Scientist: The surface this nanobody covers is a largely helical patch on a BTB domain-containing protein from Penicillium, with leucines lying among polar and charged side chains.

The target, possibly one domain of the protein, is: MQTAAAAFMKEPSACDEGLGDIALVHAKVYCFAHQFLFSRLENLALQRLTQLLLKCDTPTDPFFLGLADAIRLVYGATPKSKPNDPARELLSQYVALKYTILPEETMRALIAEGGDFMLDVTCKLARRMSISGTSTQSLEGLIDELEMNVSRLEQHSENQACLLKRAEEEILEWESWNRGISAKHKKAKRMVAPFEFSATHENSA

The starting nanobody is: QVQLQESGGGLVQPGGSLRLSCAASGTGFTPIYLGWYRQAPGKERELVASILINGNTDYAESVEGRFTISRDNVKNTLYLQMNSLKPEDTAMYYCRDIFGGSWGQGTQVTVSS

Modelled complex:
């Protein structure tokens, strides 16, 4: 019964590269209008940005890269306020709603930057988790346990890589030493009449 | 799970007024973009009015001047004040969290003499 026809009639579509640039333009207009108290322009920019985000149900890497710049601009150009700035709310809510499908590299960069944006997103994620109930708590415990195990395996892998690199260096040293021995043997063989030792050994396999 | 519950529908005479309410429960945040939709018998569901978190509103041409959308962000409640009602306004009215995608179950508004 609930269909796309009942809403702002837009087919879900893959976000293209240009939509990220358009999102940044709307954010620039918003921040300009906010600074100069042009409330009608501010409202229009917020509306346009909202409509654009509704089109981008599955954010692509190029789109989210542009949106990340819009996030940085809005959070840098607006003050912390109560109630929170509408553009801050829009952007943090979009990211919170799409969190599990956002392009990983760009999101990791935003996480590392931290600040008020990540505070807003984290608060929204926390509220979503508390509504989901107790089954989420047990799954989070399992995730924490698995993450600890992944960390242990990564450390083990790094240790094994270090041992392998050391072994490779030892092999190269041994090969260099052998080349020197072989060169001395060939030089000695030319200076002394060719006299071949018949060497019969048992080889171990 | 987000739940939206409409109330305030009923039967009114032409020219009368009704006020619809929509209570949001189970939400994780203050909804960015809320709207009222309606569906008349045999018609597709259409957007009647929408409101952004900052109070910015937009109305369908057919209801502009007669309907007023508002919201209380503390209570997470959406309202629609419907004045000068016409028989053409008869429909099932739905509340929607547009950005989150959730729908209410609807409340019937009937304008008849």

Colleague: The structures and binding effects are all predictions, which only experiments could confirm. Numbering runs sequentially along each chain, not by an antibody scheme. Each mutant is made from the current lead, the best design so far, and compared with it.

Scientist: In the binder's CDR3 loop, Ile98 rests against the target's Leu54. What does p.Ile98Trp do?

Colleague: The mutant is a poorer predicted binder, so Ile98 stays. No reliable pose emerges, but the indole may be too bulky for the space beside Leu54.

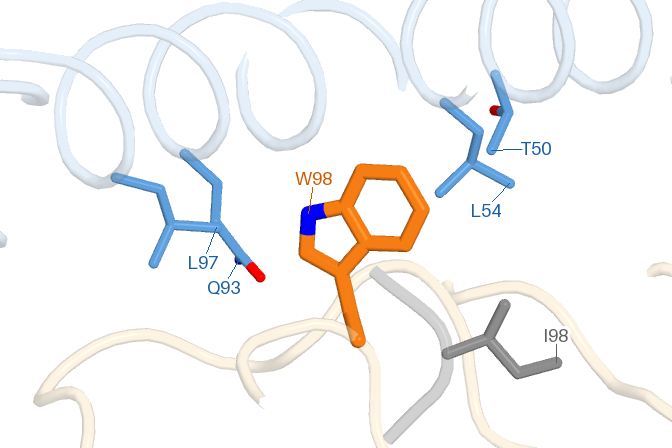
The p.Ile98Trp swap overlaid on the earlier pose, with the old side chain gray, the new one orange, and target residues Thr50, Leu54, Gln93 and Leu97 blue. Only one of the repeated predictions is pictured each time, with dashes for its possible hydrogen bonds; the text follows the consensus of the predictions, so the two can differ.

Scientist: Phe29 in CDR1 lies against the target's Gln93, Leu97, Lys124 and Arg128. What about p.Phe29Arg?

Colleague: That swap is predicted to be very harmful. The binder cannot be placed with confidence, plausibly because it brings a positive charge up to an already positive patch.

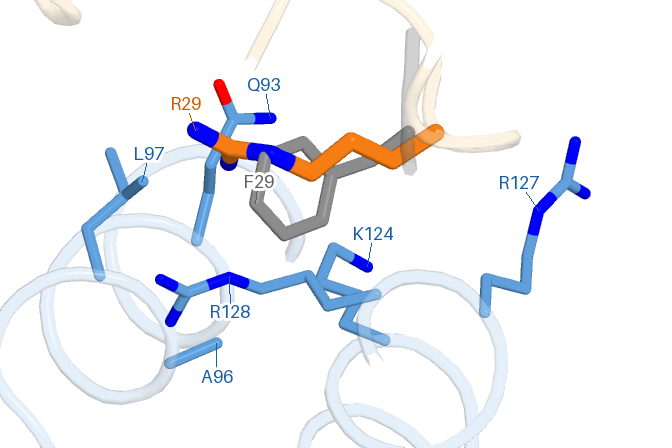
The p.Phe29Arg swap overlaid on the earlier pose, near target Gln93, Lys124, Arg127 and Arg128.

Scientist: And p.Phe29Tyr, at the same spot?

Colleague: It is predicted to be harmless, but no real gain, so the current lead keeps phenylalanine. Tyrosine still meets the target's Gln93 and Lys124, though not Leu97 or Arg128, which suggests that the ring's exact fit matters little.

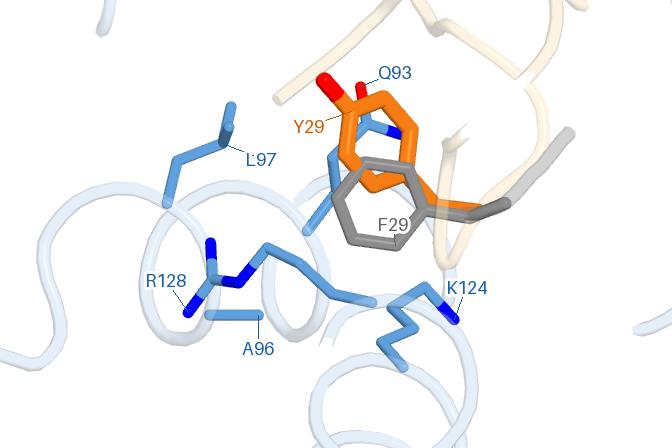
The p.Phe29Tyr swap with target Gln93, Leu97, Lys124 and Arg128.

Scientist: Asn54 in CDR2 hydrogen-bonds to the target's Asn43 and touches Leu46 and Pro86. How does p.Asn54Phe fare?

Colleague: It gives a far poorer predicted binder, with no dependable pose. A phenyl ring cannot replace the amide's hydrogen bonding, and it may also crowd the site.

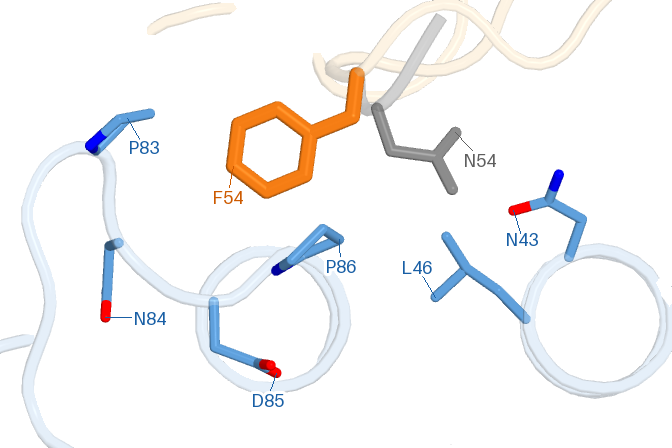
The p.Asn54Phe swap overlaid on the earlier pose, near target Asn43, Leu46 and Pro86.

Scientist: Its neighbor Ile53 has no steady contact with the target. What happens with p.Ile53Met?

Colleague: Predicted binding is much poorer, and the binder's placement becomes uncertain. The contacts don't explain this, although branched isoleucine might support the loop's shape better than flexible methionine.

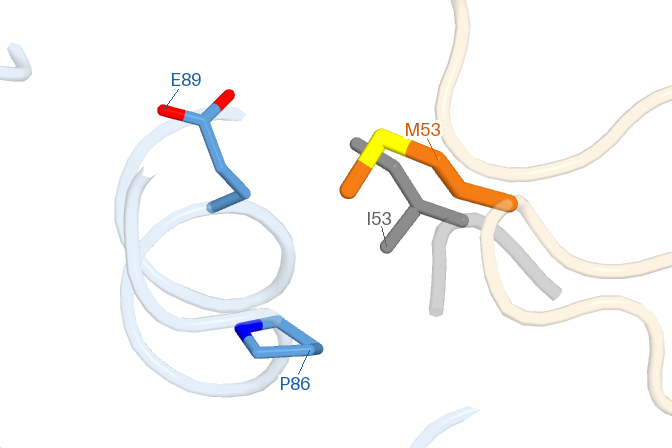
The p.Ile53Met swap with target Pro86 and Glu89.

Scientist: Phe99 in CDR3 nestles among the target's Thr50, Leu53, Leu54, Leu90, Tyr94 and Leu97. What about p.Phe99Glu?

Colleague: This is predicted to be severely harmful, and no trustworthy complex results. The pocket is mostly hydrophobic, so glutamate would probably give up the ring's packing and bury a charge with nothing to balance it.

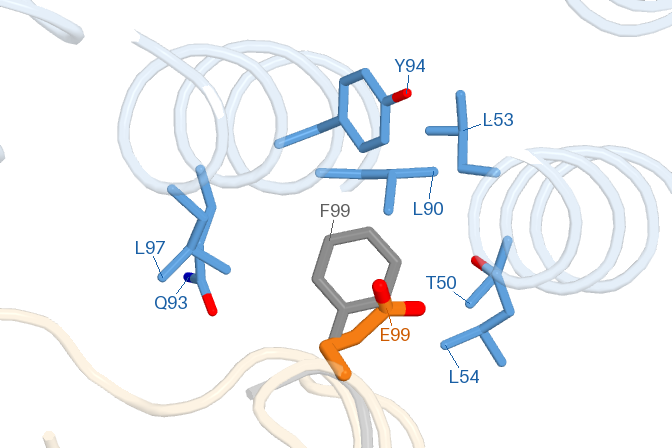
The p.Phe99Glu swap overlaid on the earlier pose, among target Leu53, Leu54, Leu90, Tyr94 and Leu97.

Scientist: Ile32 in CDR1 contacts the target's Glu89, Leu90 and Gln93, and its backbone hydrogen-bonds to Gln93. What does p.Ile32Arg do?

Colleague: The mutant is a much poorer predicted binder, with an unresolved pose. Arginine could in principle pair with Glu89, but a compact nonpolar side chain seems better suited to lying against Leu90.

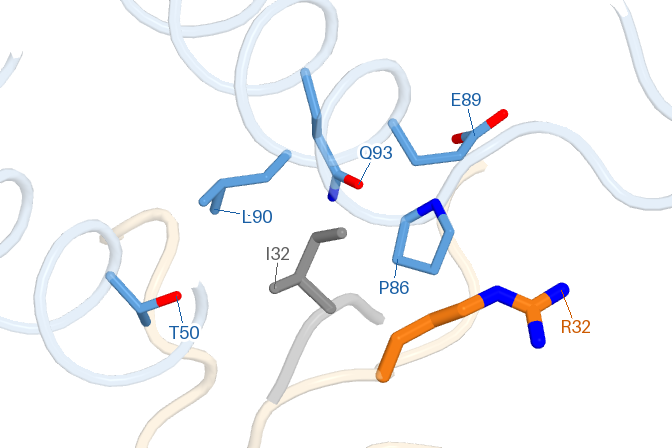
The p.Ile32Arg swap with target Glu89, Leu90 and Gln93.

Scientist: Gly28 in CDR1 just grazes the target's Arg127, Arg128 and Ile131. And p.Gly28Asp?

Colleague: It is predicted to be very harmful despite the nearby arginines. There is no reliable pose to interpret, but the loop may need glycine's small size or backbone freedom here.

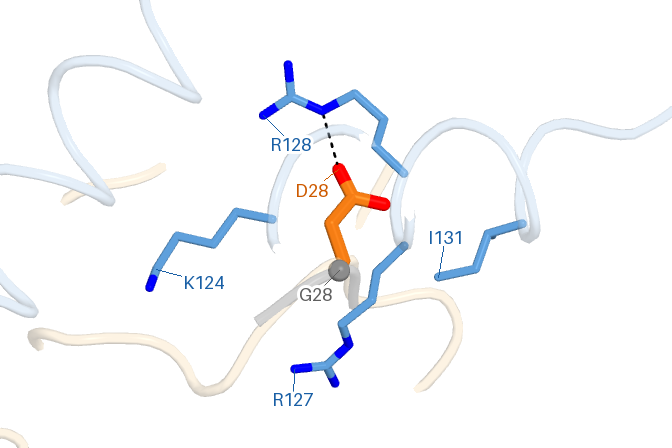
The p.Gly28Asp swap with target Lys124, Arg127, Arg128 and Ile131.

Scientist: Pro31, in the same loop, brushes the target's Gln93. How does p.Pro31Tyr turn out?

Colleague: It makes a far poorer predicted binder, so the starting design remains the current lead. The complex is uncertain, and so light a contact explains little. Proline may hold CDR1 in shape by restricting its backbone.

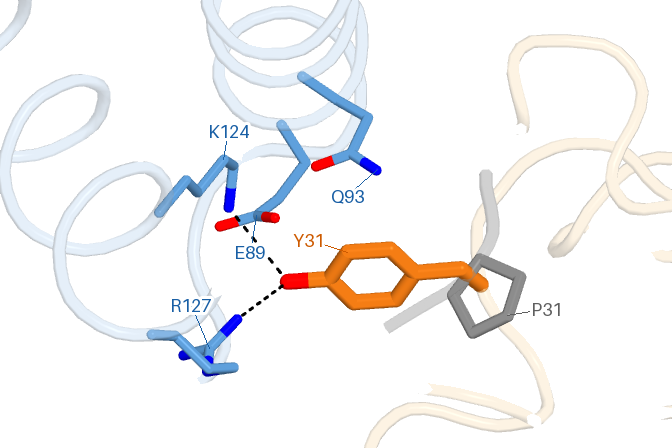
The p.Pro31Tyr swap with target Glu89, Gln93, Lys124 and Arg127.

Scientist: Asn56 in CDR2 lightly touches the target's Asn43 and Gln47. What about p.Asn56Thr?

Colleague: That swap is predicted to be helpful, and the mutant becomes the current lead. Threonine skims the same residues while the binder's pose shifts. The local contacts offer no clear reason for the gain.

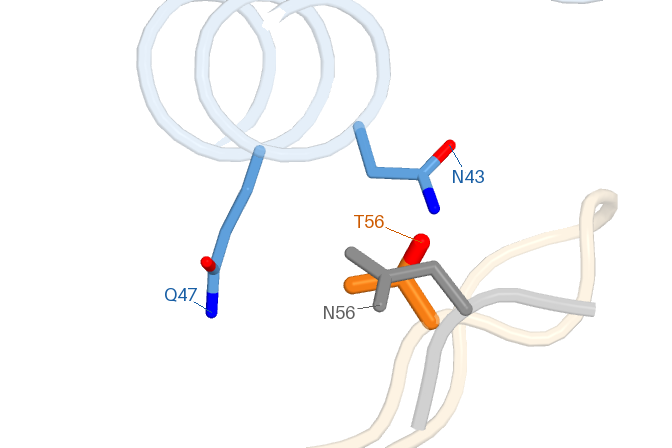
The p.Asn56Thr swap with target Asn43 and Gln47.

Scientist: Tyr33 in CDR1 leans on the target's Thr50 and Leu54. What happens with p.Tyr33Leu?

Colleague: The result is a better predicted binder, so Leu33 joins Thr56 in the current lead. Leucine only grazes those target residues, but the backbone of the binder's Gly28 gains a hydrogen bond to the target's Arg127. A smaller side chain may let the loop settle more comfortably.

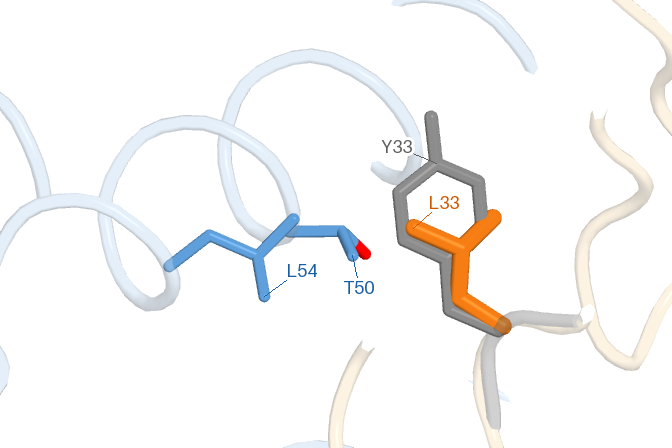
The p.Tyr33Leu swap with target Thr50 and Leu54, the old binder overlaid on the new pose.

Scientist: The binder's Phe29 still sits against the target's Gln93, Leu97, Lys124 and Arg128. What does p.Phe29Asp do?

Colleague: It is predicted to be helpful and is carried forward. Aspartate touches Gln93 and Lys124 and forms salt bridges with the target's Lys124, Arg127 and Arg128. The pose shifts, costing the binder its Gly28 hydrogen bond and the contact of its Asn54 with the target's Pro86. Pairing with the basic patch apparently outweighs both those losses and the like charge of the target's nearby Glu89, which fits arginine's poor showing here.

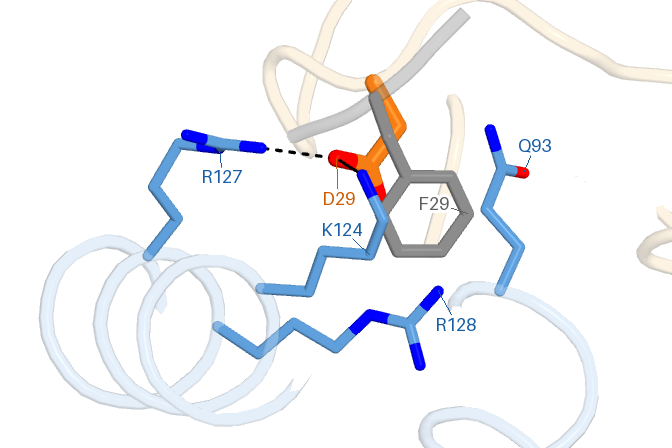
The p.Phe29Asp swap with target Gln93, Lys124, Arg127 and Arg128, the old binder overlaid on the new pose.

Scientist: Leu52 in CDR2 now lies along the target's Leu46, Gln47 and Thr50. How does p.Leu52Phe fare?

Colleague: This mutant is a far poorer predicted binder, so leucine stays. The ring reaches the same residues, but the binder's Asn54 loses touch with Leu46. Perhaps the extra bulk nudges that part of the loop away.

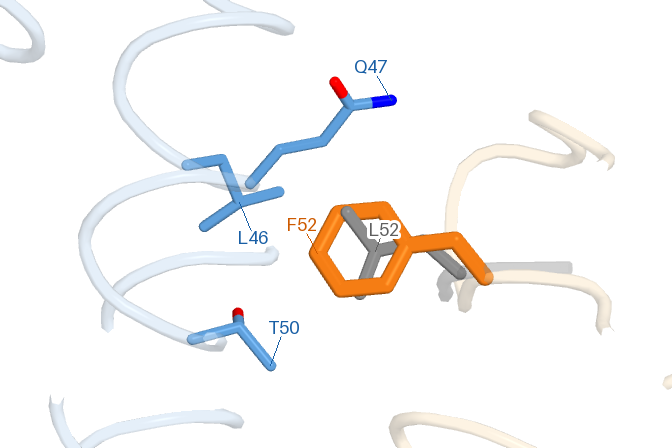
The p.Leu52Phe swap with target Leu46, Gln47 and Thr50.

Scientist: And p.Asp29Gly, replacing the aspartate that pairs with the target's Lys124, Arg127 and Arg128?

Colleague: It is predicted to be very harmful, and Asp29 is kept. The salt bridges vanish, leaving only a faint contact with the target's Glu89. This suggests that aspartate contributes through its own interactions, beyond simply being smaller than phenylalanine.

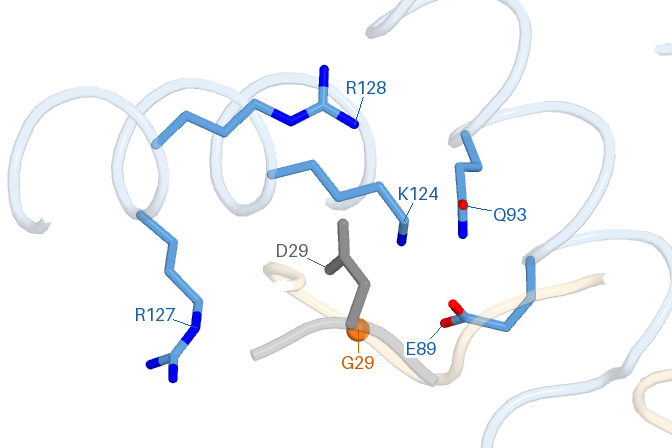
The p.Asp29Gly swap with target Glu89, Lys124, Arg127 and Arg128.

Scientist: The binder's Phe99 still occupies the pocket of leucines with the target's Thr50 and Tyr94. What about p.Phe99Lys?

Colleague: A much poorer predicted binder results, without a convincing pose. Both charges fare badly here, so the pocket probably needs a large nonpolar group.

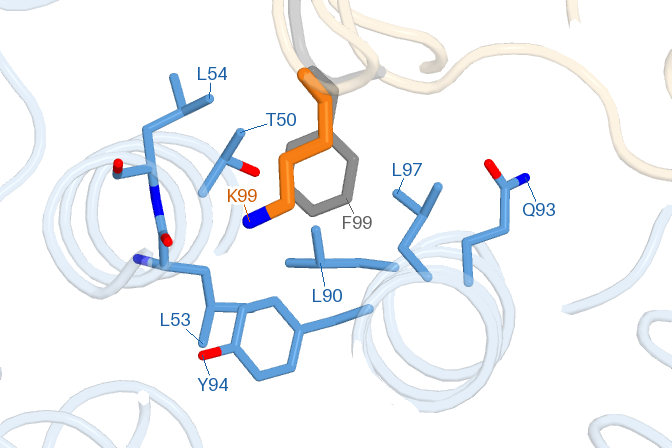
The p.Phe99Lys swap overlaid on the earlier pose, among target Leu53, Leu54, Leu90, Tyr94 and Leu97.

Scientist: Gly101 in CDR3 makes no consistent contact with the target. What does p.Gly101Lys do?

Colleague: The swap is predicted to be harmless, leaving things about level, and isn't adopted. Lysine forms a salt bridge with the target's Asp57 but also comes near the target's Lys98, so attraction and repulsion may cancel.

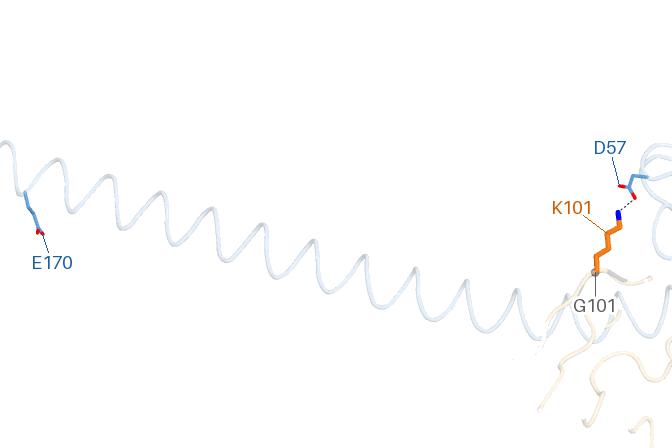
The p.Gly101Lys swap with target Asp57 and Glu170.

Scientist: Which design comes out best overall?

Colleague: The one carrying p.Phe29Asp, p.Tyr33Leu and p.Asn56Thr. It is a far better predicted binder than the start, with a confidently modelled interface.

Its sequence is: QVQLQESGGGLVQPGGSLRLSCAASGTGDTPILLGWYRQAPGKERELVASILINGTTDYAESVEGRFTISRDNVKNTLYLQMNSLKPEDTAMYYCRDIFGGSWGQGTQVTVSS

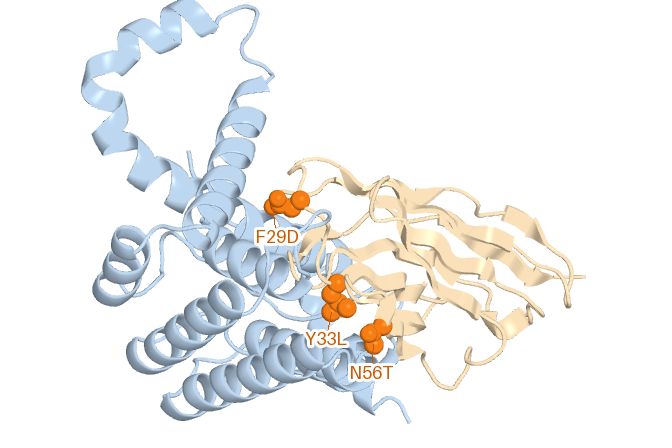
The whole final complex, with the target pale blue, the binder pale orange and the side chains that differ from the start as orange spheres.

Scientist: So what does this target want from a binder?

Colleague: The predictions favor a hydrophobic anchor together with a matched charge. The binder's Phe99 fills the leucine-rich pocket, supported by Ile32 and Ile98, while Asp29 pairs with the target's Lys124, Arg127 and Arg128. Hydrogen bonds link the binder's Thr30 backbone to the target's Gln93, and the binder's Asn54 to the target's Asn43. Elsewhere in the binder, they favor leucine over the aromatic alternatives at 33 and 52, threonine at 56, and keeping Gly28, Pro31 and Ile53, perhaps for loop shape.

They argue against either charge at 99, arginine at 29 or 32, glycine at 29, and bulky rings at 54 or 98. Charge also seems to need precise placement, since aspartate is predicted to help at 29 but to do great harm at 28 in the starting design.